Student: The target is a Tox-MPTase4 domain-containing protein from Flavobacteriaceae.

Target sequence: MIKNSTELIAFHEMSHVKHFEEVGEVVYKNLKDLDKEMYVWKQILNNRSKWTKVELNDALKSINRLRVKKYDLEPIKIK

Starting nanobody, numbered sequentially: QVQLQESGGGLVQAGGSLRLSCAASGYPISELIFGWYRQAPGKEREFVAAIFDPDNIEYADSVKGRFTISRDNAKNTVYLQMNSLKPEDTAVYYCAALRRGEWFALYWGQGTQVTVSS

Modelled complex:
């Protein structure tokens, strides 16, 4: 859904802003990209009632691509 | 859940020293990123110091050379040694811990008051 994807993209970027504001520039700049994306994933999951199943699965695929391809981690599974 | 408890605050004269402690429970501190923040009345919370994983340590410019952050994994405790204290260091000091990975979470202590008299 293009409209749903747009809202998720905006929420994703605002979650990064929220993270930066919470921990400040020094801590934020010293985090790995995975740490920053995991924060966003937790925000998405904590607000899961806002998202369709398709949107949530897209976000899950996105974080798992980073986890698996770059960090050799097991993918996250949700119920 | 990680729980954080600050201690060691109090009243001290300018030029004095204090050692703050942040005791963690529920998770090994060796796997957490730790930070100290402070908030003076009427001001926004500001960064003081942090220990990252691995051995990367950062300080705010205003405290470099005076404050030292350290950890004791056996006691599951992080410290902030504050030397050459100034009245402008007066604030509530908070420790914060960041748990990484699938169980990602940011935890805050309740704060400990540091008051530096001139």
């Amino acid at each position: 859904m293009i409209k749903n994807s747009t809202e998720l993209i905006a929420f994703h970027e605002m979650s990064h802003v929220k993270h930066f504001e919470e921990v400040g520039e020094v801590v934020y700049k010293n985090l790995k990209d995975l740490d920053k994306e995991m924060y966003v994933w937790k925000q998405i999951l904590n607000n899961r009632s806002k998202w369709t199943k398709v949107e949530l699965n897209d976000a899950l695929k996105s974080i798992n691509r980073l986890r698996v391809k770059k960090y050799d981690l097991e993918p996250i599974k949700i119920k | 859940q990680v729980q954080l408890q600050e201690s060691g605050g109090g009243l001290v004269q300018a030029g004095g020293s204090l050692r703050l402690s942040c005791a963690a429970s529920g998770y090994p501190i060796s796997e957490l990123i730790f930070g100290w923040y402070r908030q003076a009345p009427g001001k926004e919370r500001e960064f003081v110091a942090a220990i990252f994983d691995p051995d990367n340590i950062e300080y705010a410019d205003s405290v470099k050379g005076r404050f030292t952050i350290s950890r004791d994994n056996a006691k599951n405790t992080v410290y902030l040694q504050m030397n050459s204290l100034k009245p402008e260091d007066t604030a509530v000091y908070y420790c914060a811990a960041l748990r990484r990975g699938e169980w990602f979470a940011l935890y805050w202590g309740q704060g400990t008051q540091v008051t530096v008299s001139s």

Tutor: Every structure and change in binding here is a prediction, not a measurement.

Student: What is the expected outcome of p.Gly101Leu, p.Trp103Phe and p.Phe104Tyr, all in CDR3?

Tutor: Binding is likely much improved, and this variant becomes the parent. Leu101 meets target Lys32 and Leu34, and its backbone hydrogen-bonds to Asp35. Tyr104 keeps phenylalanine's contacts with target Asp35 and Tyr39, adding hydrogen bonds to His19 and, through backbone, Lys42. Position 103 makes no steady contact either way. The added hydroxyl plausibly helps, but no mutation is isolated.

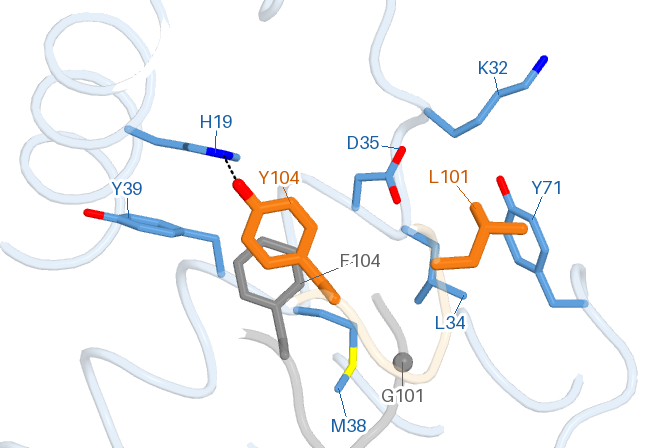
Old side chains are gray, new ones orange and target residues blue, showing p.Phe104Tyr and p.Gly101Leu near His19, Leu34, Asp35 and Tyr39. In every panel, a dashed line is a polar contact in that particular model; only those that persist from model to model count as bonds in the text.

Student: Should I prioritize p.Tyr104Thr?

Tutor: No, predicted binding falls sharply, and no reliable pose emerges. Threonine keeps a hydroxyl but probably cannot span target His19, Asp35 and Tyr39 as the ring does.

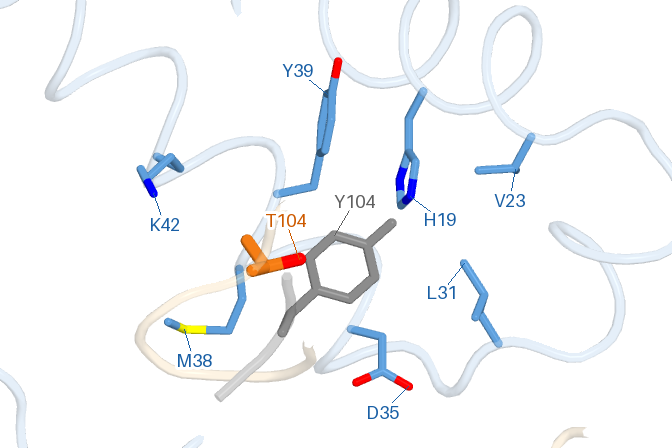
The p.Tyr104Thr site, with target His19, Asp35 and Tyr39.

Student: Should p.Arg100Pro with p.Ala105Ser be avoided?

Tutor: Not necessarily; the pair is predicted to be neutral, and the parent stays. Proline gives up arginine's salt bridge to target Asp35 and hydrogen bond to the Asn30 backbone, suggesting these are dispensable. Position 105 only grazes target Lys42 either way.

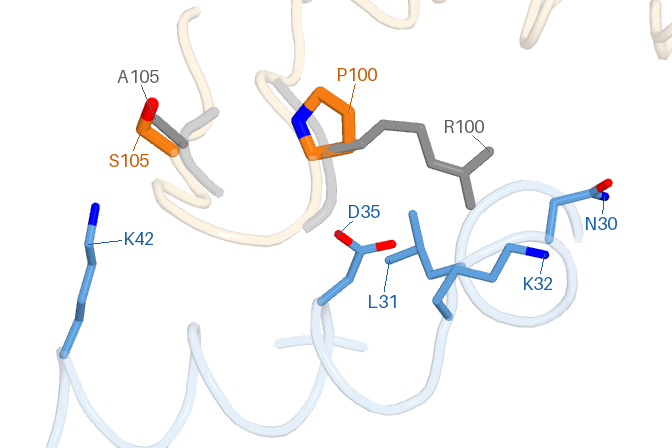
Mutations p.Arg100Pro and p.Ala105Ser, with target Asn30, Asp35 and Lys42.

Student: How does p.Leu98Phe with p.Ala105Tyr fare?

Tutor: Far worse, by prediction. Phe98 touches target Leu31 as leucine does, and Tyr105 still only skims Lys42. Meanwhile, binder residues 101, 102 and 104 lose contact with target Lys32, Leu73 and Asp35, respectively. The extra bulk may displace CDR3.

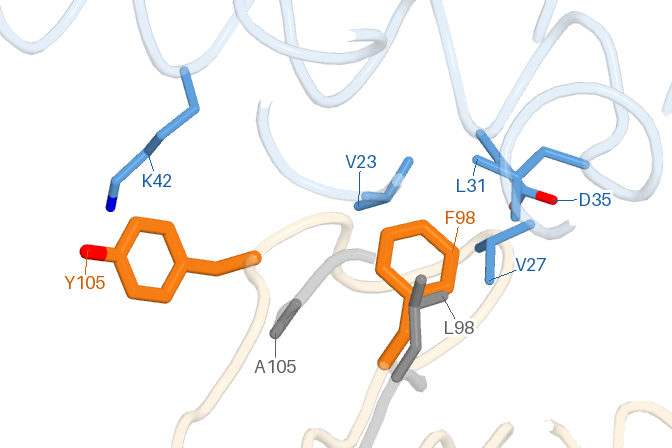
Mutations p.Leu98Phe and p.Ala105Tyr, with target Leu31 and Lys42.

Student: What is expected of p.Phe52Thr with p.Leu101Arg?

Tutor: Binding is likely severely impaired, with no dependable pose. In the parent, CDR2's Phe52 rests against target Val27 and Asn30, and Leu101 against Lys32 and Leu34. Threonine removes a broad hydrophobic face, while arginine may bring positive charge near that lysine. Either could be responsible.

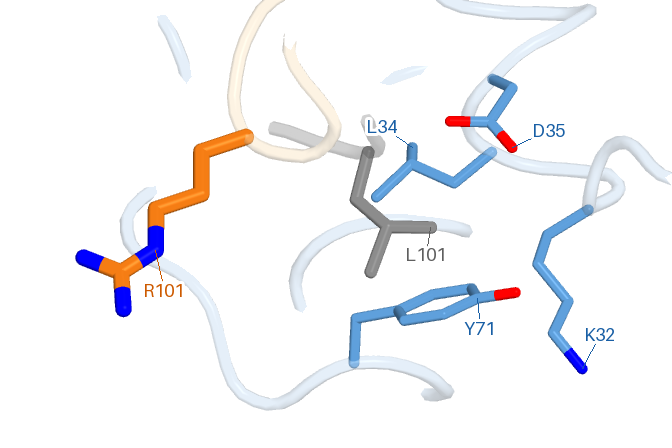
Mutation p.Leu101Arg laid onto the parent's pose, near target Lys32, Leu34 and Asp35.

Student: Is p.Leu101His worth prioritizing?

Tutor: No, computed binding falls. Histidine keeps the contact with target Leu34 and the backbone bond to Asp35 but loses Lys32, and binder Arg100 loses its bond to target Asn30. A rigid, polar ring may fit this turn poorly.

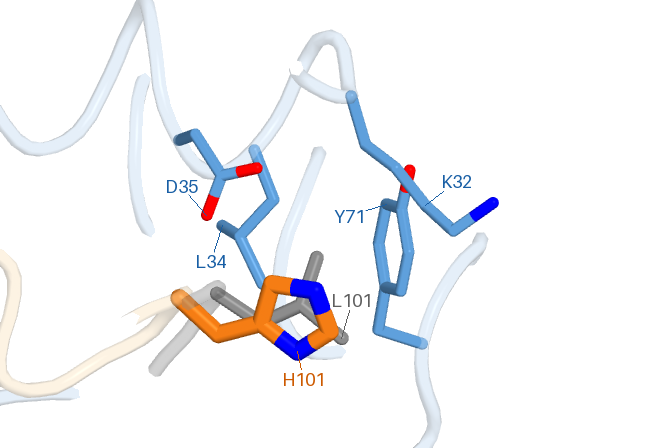
Mutation p.Leu101His beside target Lys32, Leu34 and Asp35.

Student: Should I avoid p.Glu58Trp?

Tutor: Yes, binding is predicted to drop. This CDR2 tryptophan keeps glutamate's contact with target Val26 and adds Asn30, but binder Arg100 loses its bonds to target Asn30 and Asp35. The large ring may shift how the nanobody sits.

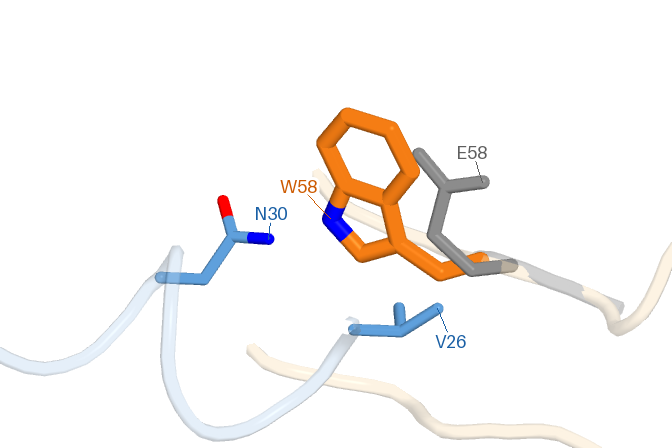
Mutation p.Glu58Trp beside target Val26 and Asn30.

Student: How do p.Phe52Leu, p.Asn56Arg and p.Leu98Asp fare together?

Tutor: Much worse in the prediction, which finds no convincing pose. The variant removes the ring over target Val27, lengthens a CDR2 residue that brushes Asn30, and puts a charge where leucine meets target Leu31. Burying aspartate there would be costly, though the effects cannot be separated.

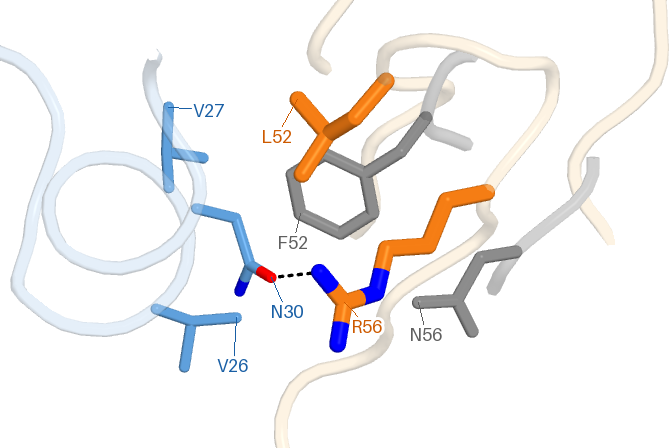
Mutations p.Phe52Leu and p.Asn56Arg, with target Val26, Val27 and Asn30.

Student: What is the outlook for p.Phe52His, p.Leu101Tyr and p.Glu102Asp?

Tutor: Binding is likely greatly impaired, and the pose is uncertain. Position 52 becomes more polar and 101 bulkier. The parent's Glu102 forms a salt bridge with target Arg67 and touches Leu73, and aspartate has less reach. Any of these could contribute.

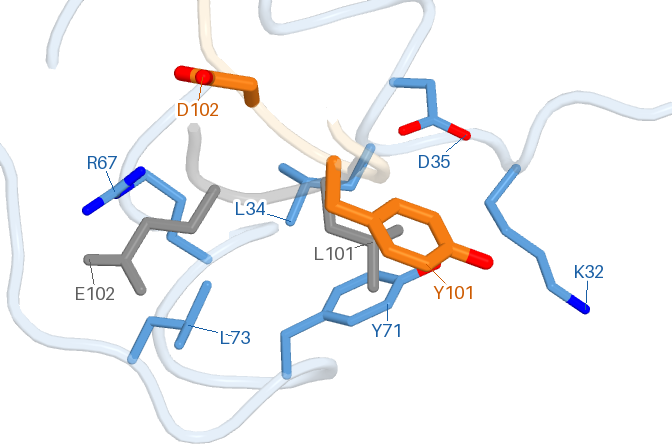
Mutations p.Leu101Tyr and p.Glu102Asp laid onto the parent's pose, near target Leu34, Arg67 and Leu73.

Student: Should I prioritize p.Phe34Met with p.Arg100Thr?

Tutor: Yes, predicted binding rises, making this the new parent. Position 34, in CDR1, has no steady target contact before or after. Thr100 nestles against target Asp35, replacing the salt bridge with a hydrogen bond, while binder Leu101 moves from target Lys32, Leu34 and Asp35 toward Arg67 and Leu73. A compact residue may seat the loop better, but Met34 could also act indirectly.

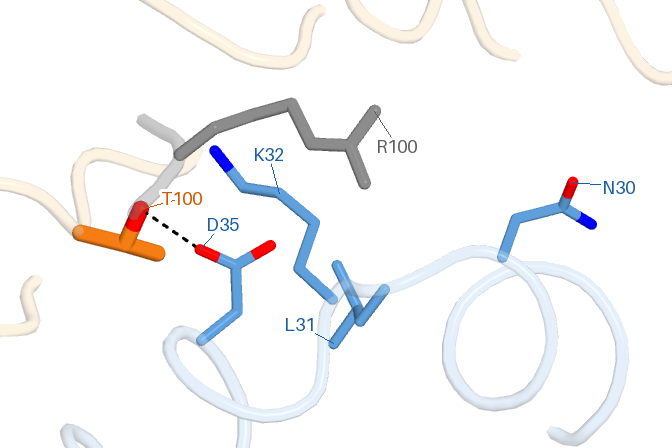
Mutation p.Arg100Thr near target Asn30, Lys32 and Asp35.

Student: Should p.Leu101Ile, p.Tyr104Arg and p.Ala105Asn be avoided as a set?

Tutor: Yes, expected binding drops. Ile101 loses target Arg67 and Leu73, and Arg104 merely grazes Lys42, abandoning tyrosine's contacts with His19, Met38 and Tyr39. Asn105 now leans on target Lys42 and binder Arg99 pairs with target Asp35, evidently without compensating. Losing the ring is a plausible cause.

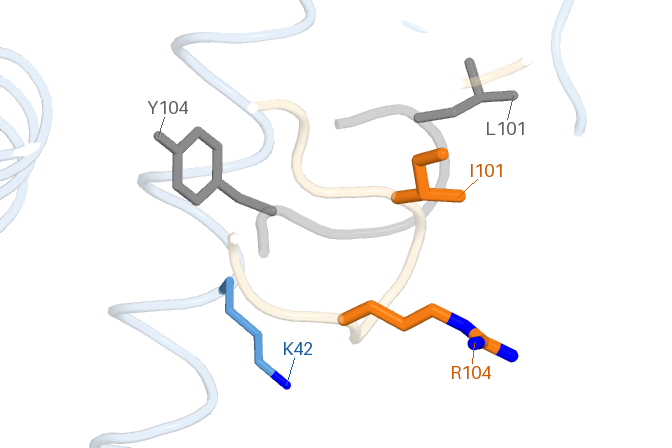
Mutations p.Tyr104Arg and p.Leu101Ile with target Lys42, the parent laid onto the variant's pose.

Student: How does p.Ile33Asn compare with the parent?

Tutor: About equally, by prediction, so it is not kept. This CDR1 isoleucine only brushes target Leu31 and Asp35, and asparagine makes no steady contact. Other contacts rearrange, but the side chain seems peripheral.

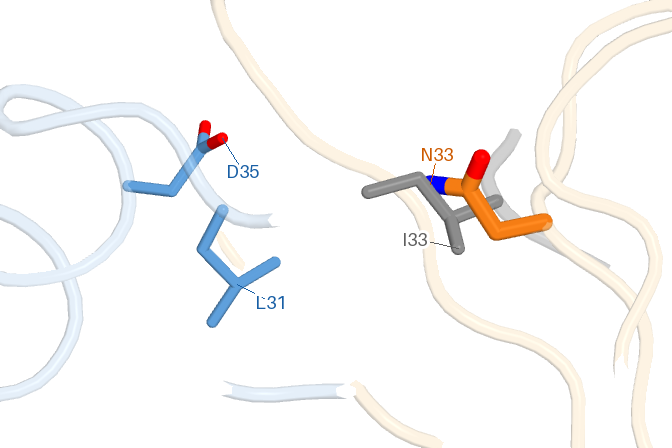
Mutation p.Ile33Asn near target Leu31 and Asp35.

Student: What is expected of p.Phe52Val?

Tutor: Binding is likely impaired. Valine still touches target Asn30 but no longer reaches Val27. This single mutation suggests that being hydrophobic is insufficient here without phenylalanine's size.

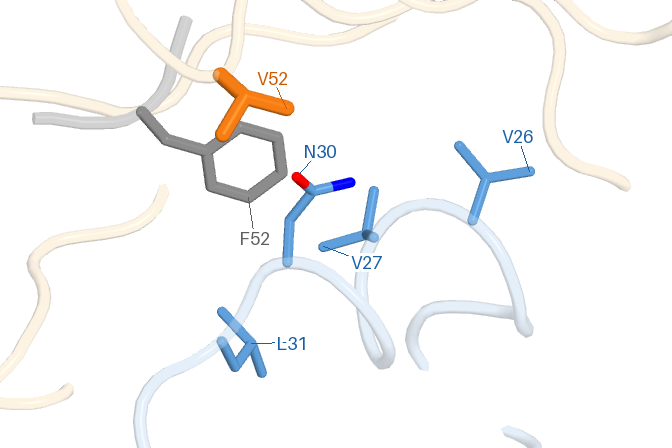
Mutation p.Phe52Val beside target Val27 and Asn30.

Student: Should I prioritize p.Leu101Gly?

Tutor: Yes, computed binding rises, and this becomes the parent. The backbone bond to target Arg67 and the contact with Leu73 pass from binder residue 101 to Glu102, while Gly101 bonds to target Asp35 through its backbone. Some contacts disappear, including Thr100's hydrogen bond, but glycine's flexibility may let the loop settle. Restoring this starting residue also suggests that leucine did not drive the first variant's gain.

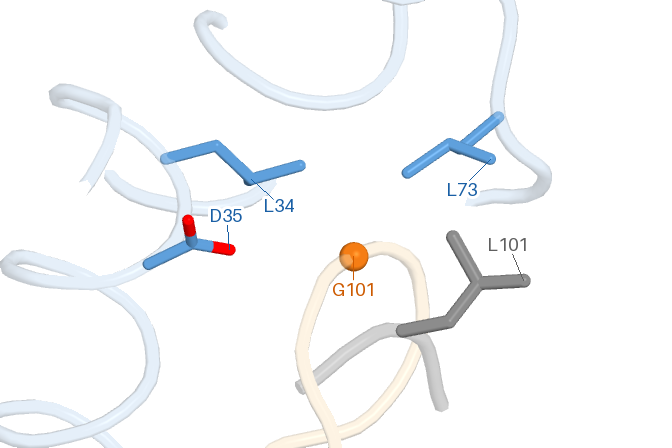
Mutation p.Leu101Gly near target Leu34, Asp35 and Leu73.

Student: Should I avoid p.Thr100Arg with p.Glu102Asp?

Tutor: Yes, predicted binding drops steeply. Arg100 lies against target Asp35 as threonine does. Asp102 gains a salt bridge with target Arg67 but loses the backbone bond to it and the Leu73 contact, while binder Tyr104 loses target Met38. Loop fit may matter more than charge pairing.

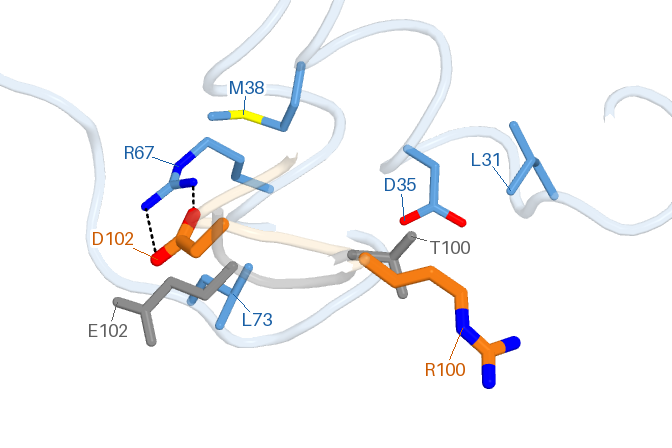
Mutations p.Glu102Asp and p.Thr100Arg, with target Asp35, Arg67 and Leu73.

Student: How do p.Ile33Leu, p.Phe52Tyr and p.Gly101Ser fare?

Tutor: Far worse, according to the prediction. Position 33 stays marginal, and Ser101 keeps the backbone bond to target Asp35. Tyr52 only skims target Asn30, whereas phenylalanine covers Val26, Val27 and Asn30. Its hydroxyl may suit that largely hydrophobic patch poorly, though serine could also restrict the loop.

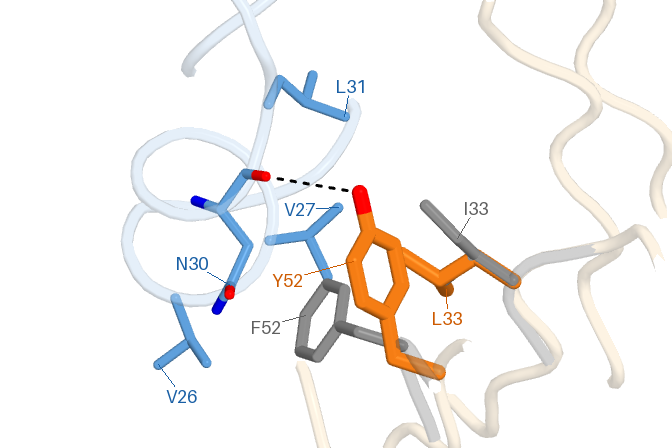
Mutations p.Phe52Tyr and p.Ile33Leu, with target Val26, Val27, Asn30 and Leu31.

Student: Which design is best overall, and what does this target want?

Tutor: The p.Leu101Gly variant, which has a confidently modelled interface and is predicted to bind far better than the start. It carries p.Phe34Met, p.Arg100Thr, p.Trp103Phe and p.Phe104Tyr.

Final sequence: QVQLQESGGGLVQAGGSLRLSCAASGYPISELIMGWYRQAPGKEREFVAAIFDPDNIEYADSVKGRFTISRDNAKNTVYLQMNSLKPEDTAVYYCAALRTGEFYALYWGQGTQVTVSS

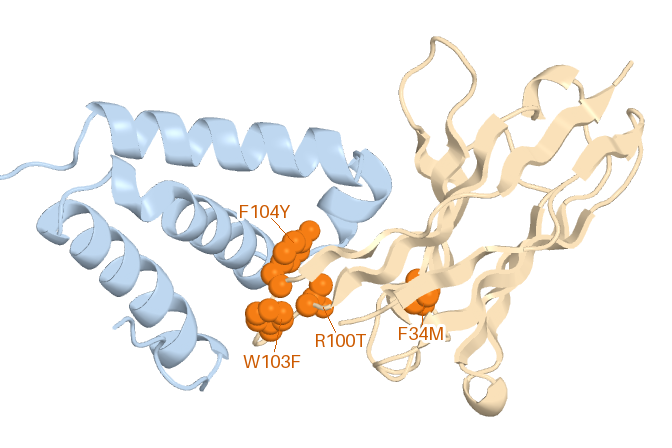
The whole final complex, with the target pale blue, the binder pale orange and side chains that differ from the start as orange spheres.

Tutor: The predictions favor two aromatic anchors on the target's helices: Phe52 over Val26, Val27 and Asn30, and Tyr104 against His19, Met38 and Tyr39, with hydrogen bonds to His19 and Lys42. In CDR3, they favor compact Thr100 and flexible Gly101 beside target Asp35, with Glu102 reaching Arg67 and Leu73.

Framework Tyr37 and Phe47, never varied, cover target Val23, Val26 and Val27. Binder Asn56, Glu58 and Leu106 meet target Asn30, Val26 and Glu22, respectively.

The predictions argue against replacing either anchor, or placing tryptophan at binder position 58 or histidine at 101. More tentatively, since these come in combinations, they disfavor aspartate at 102 and added bulk at 98 and 105.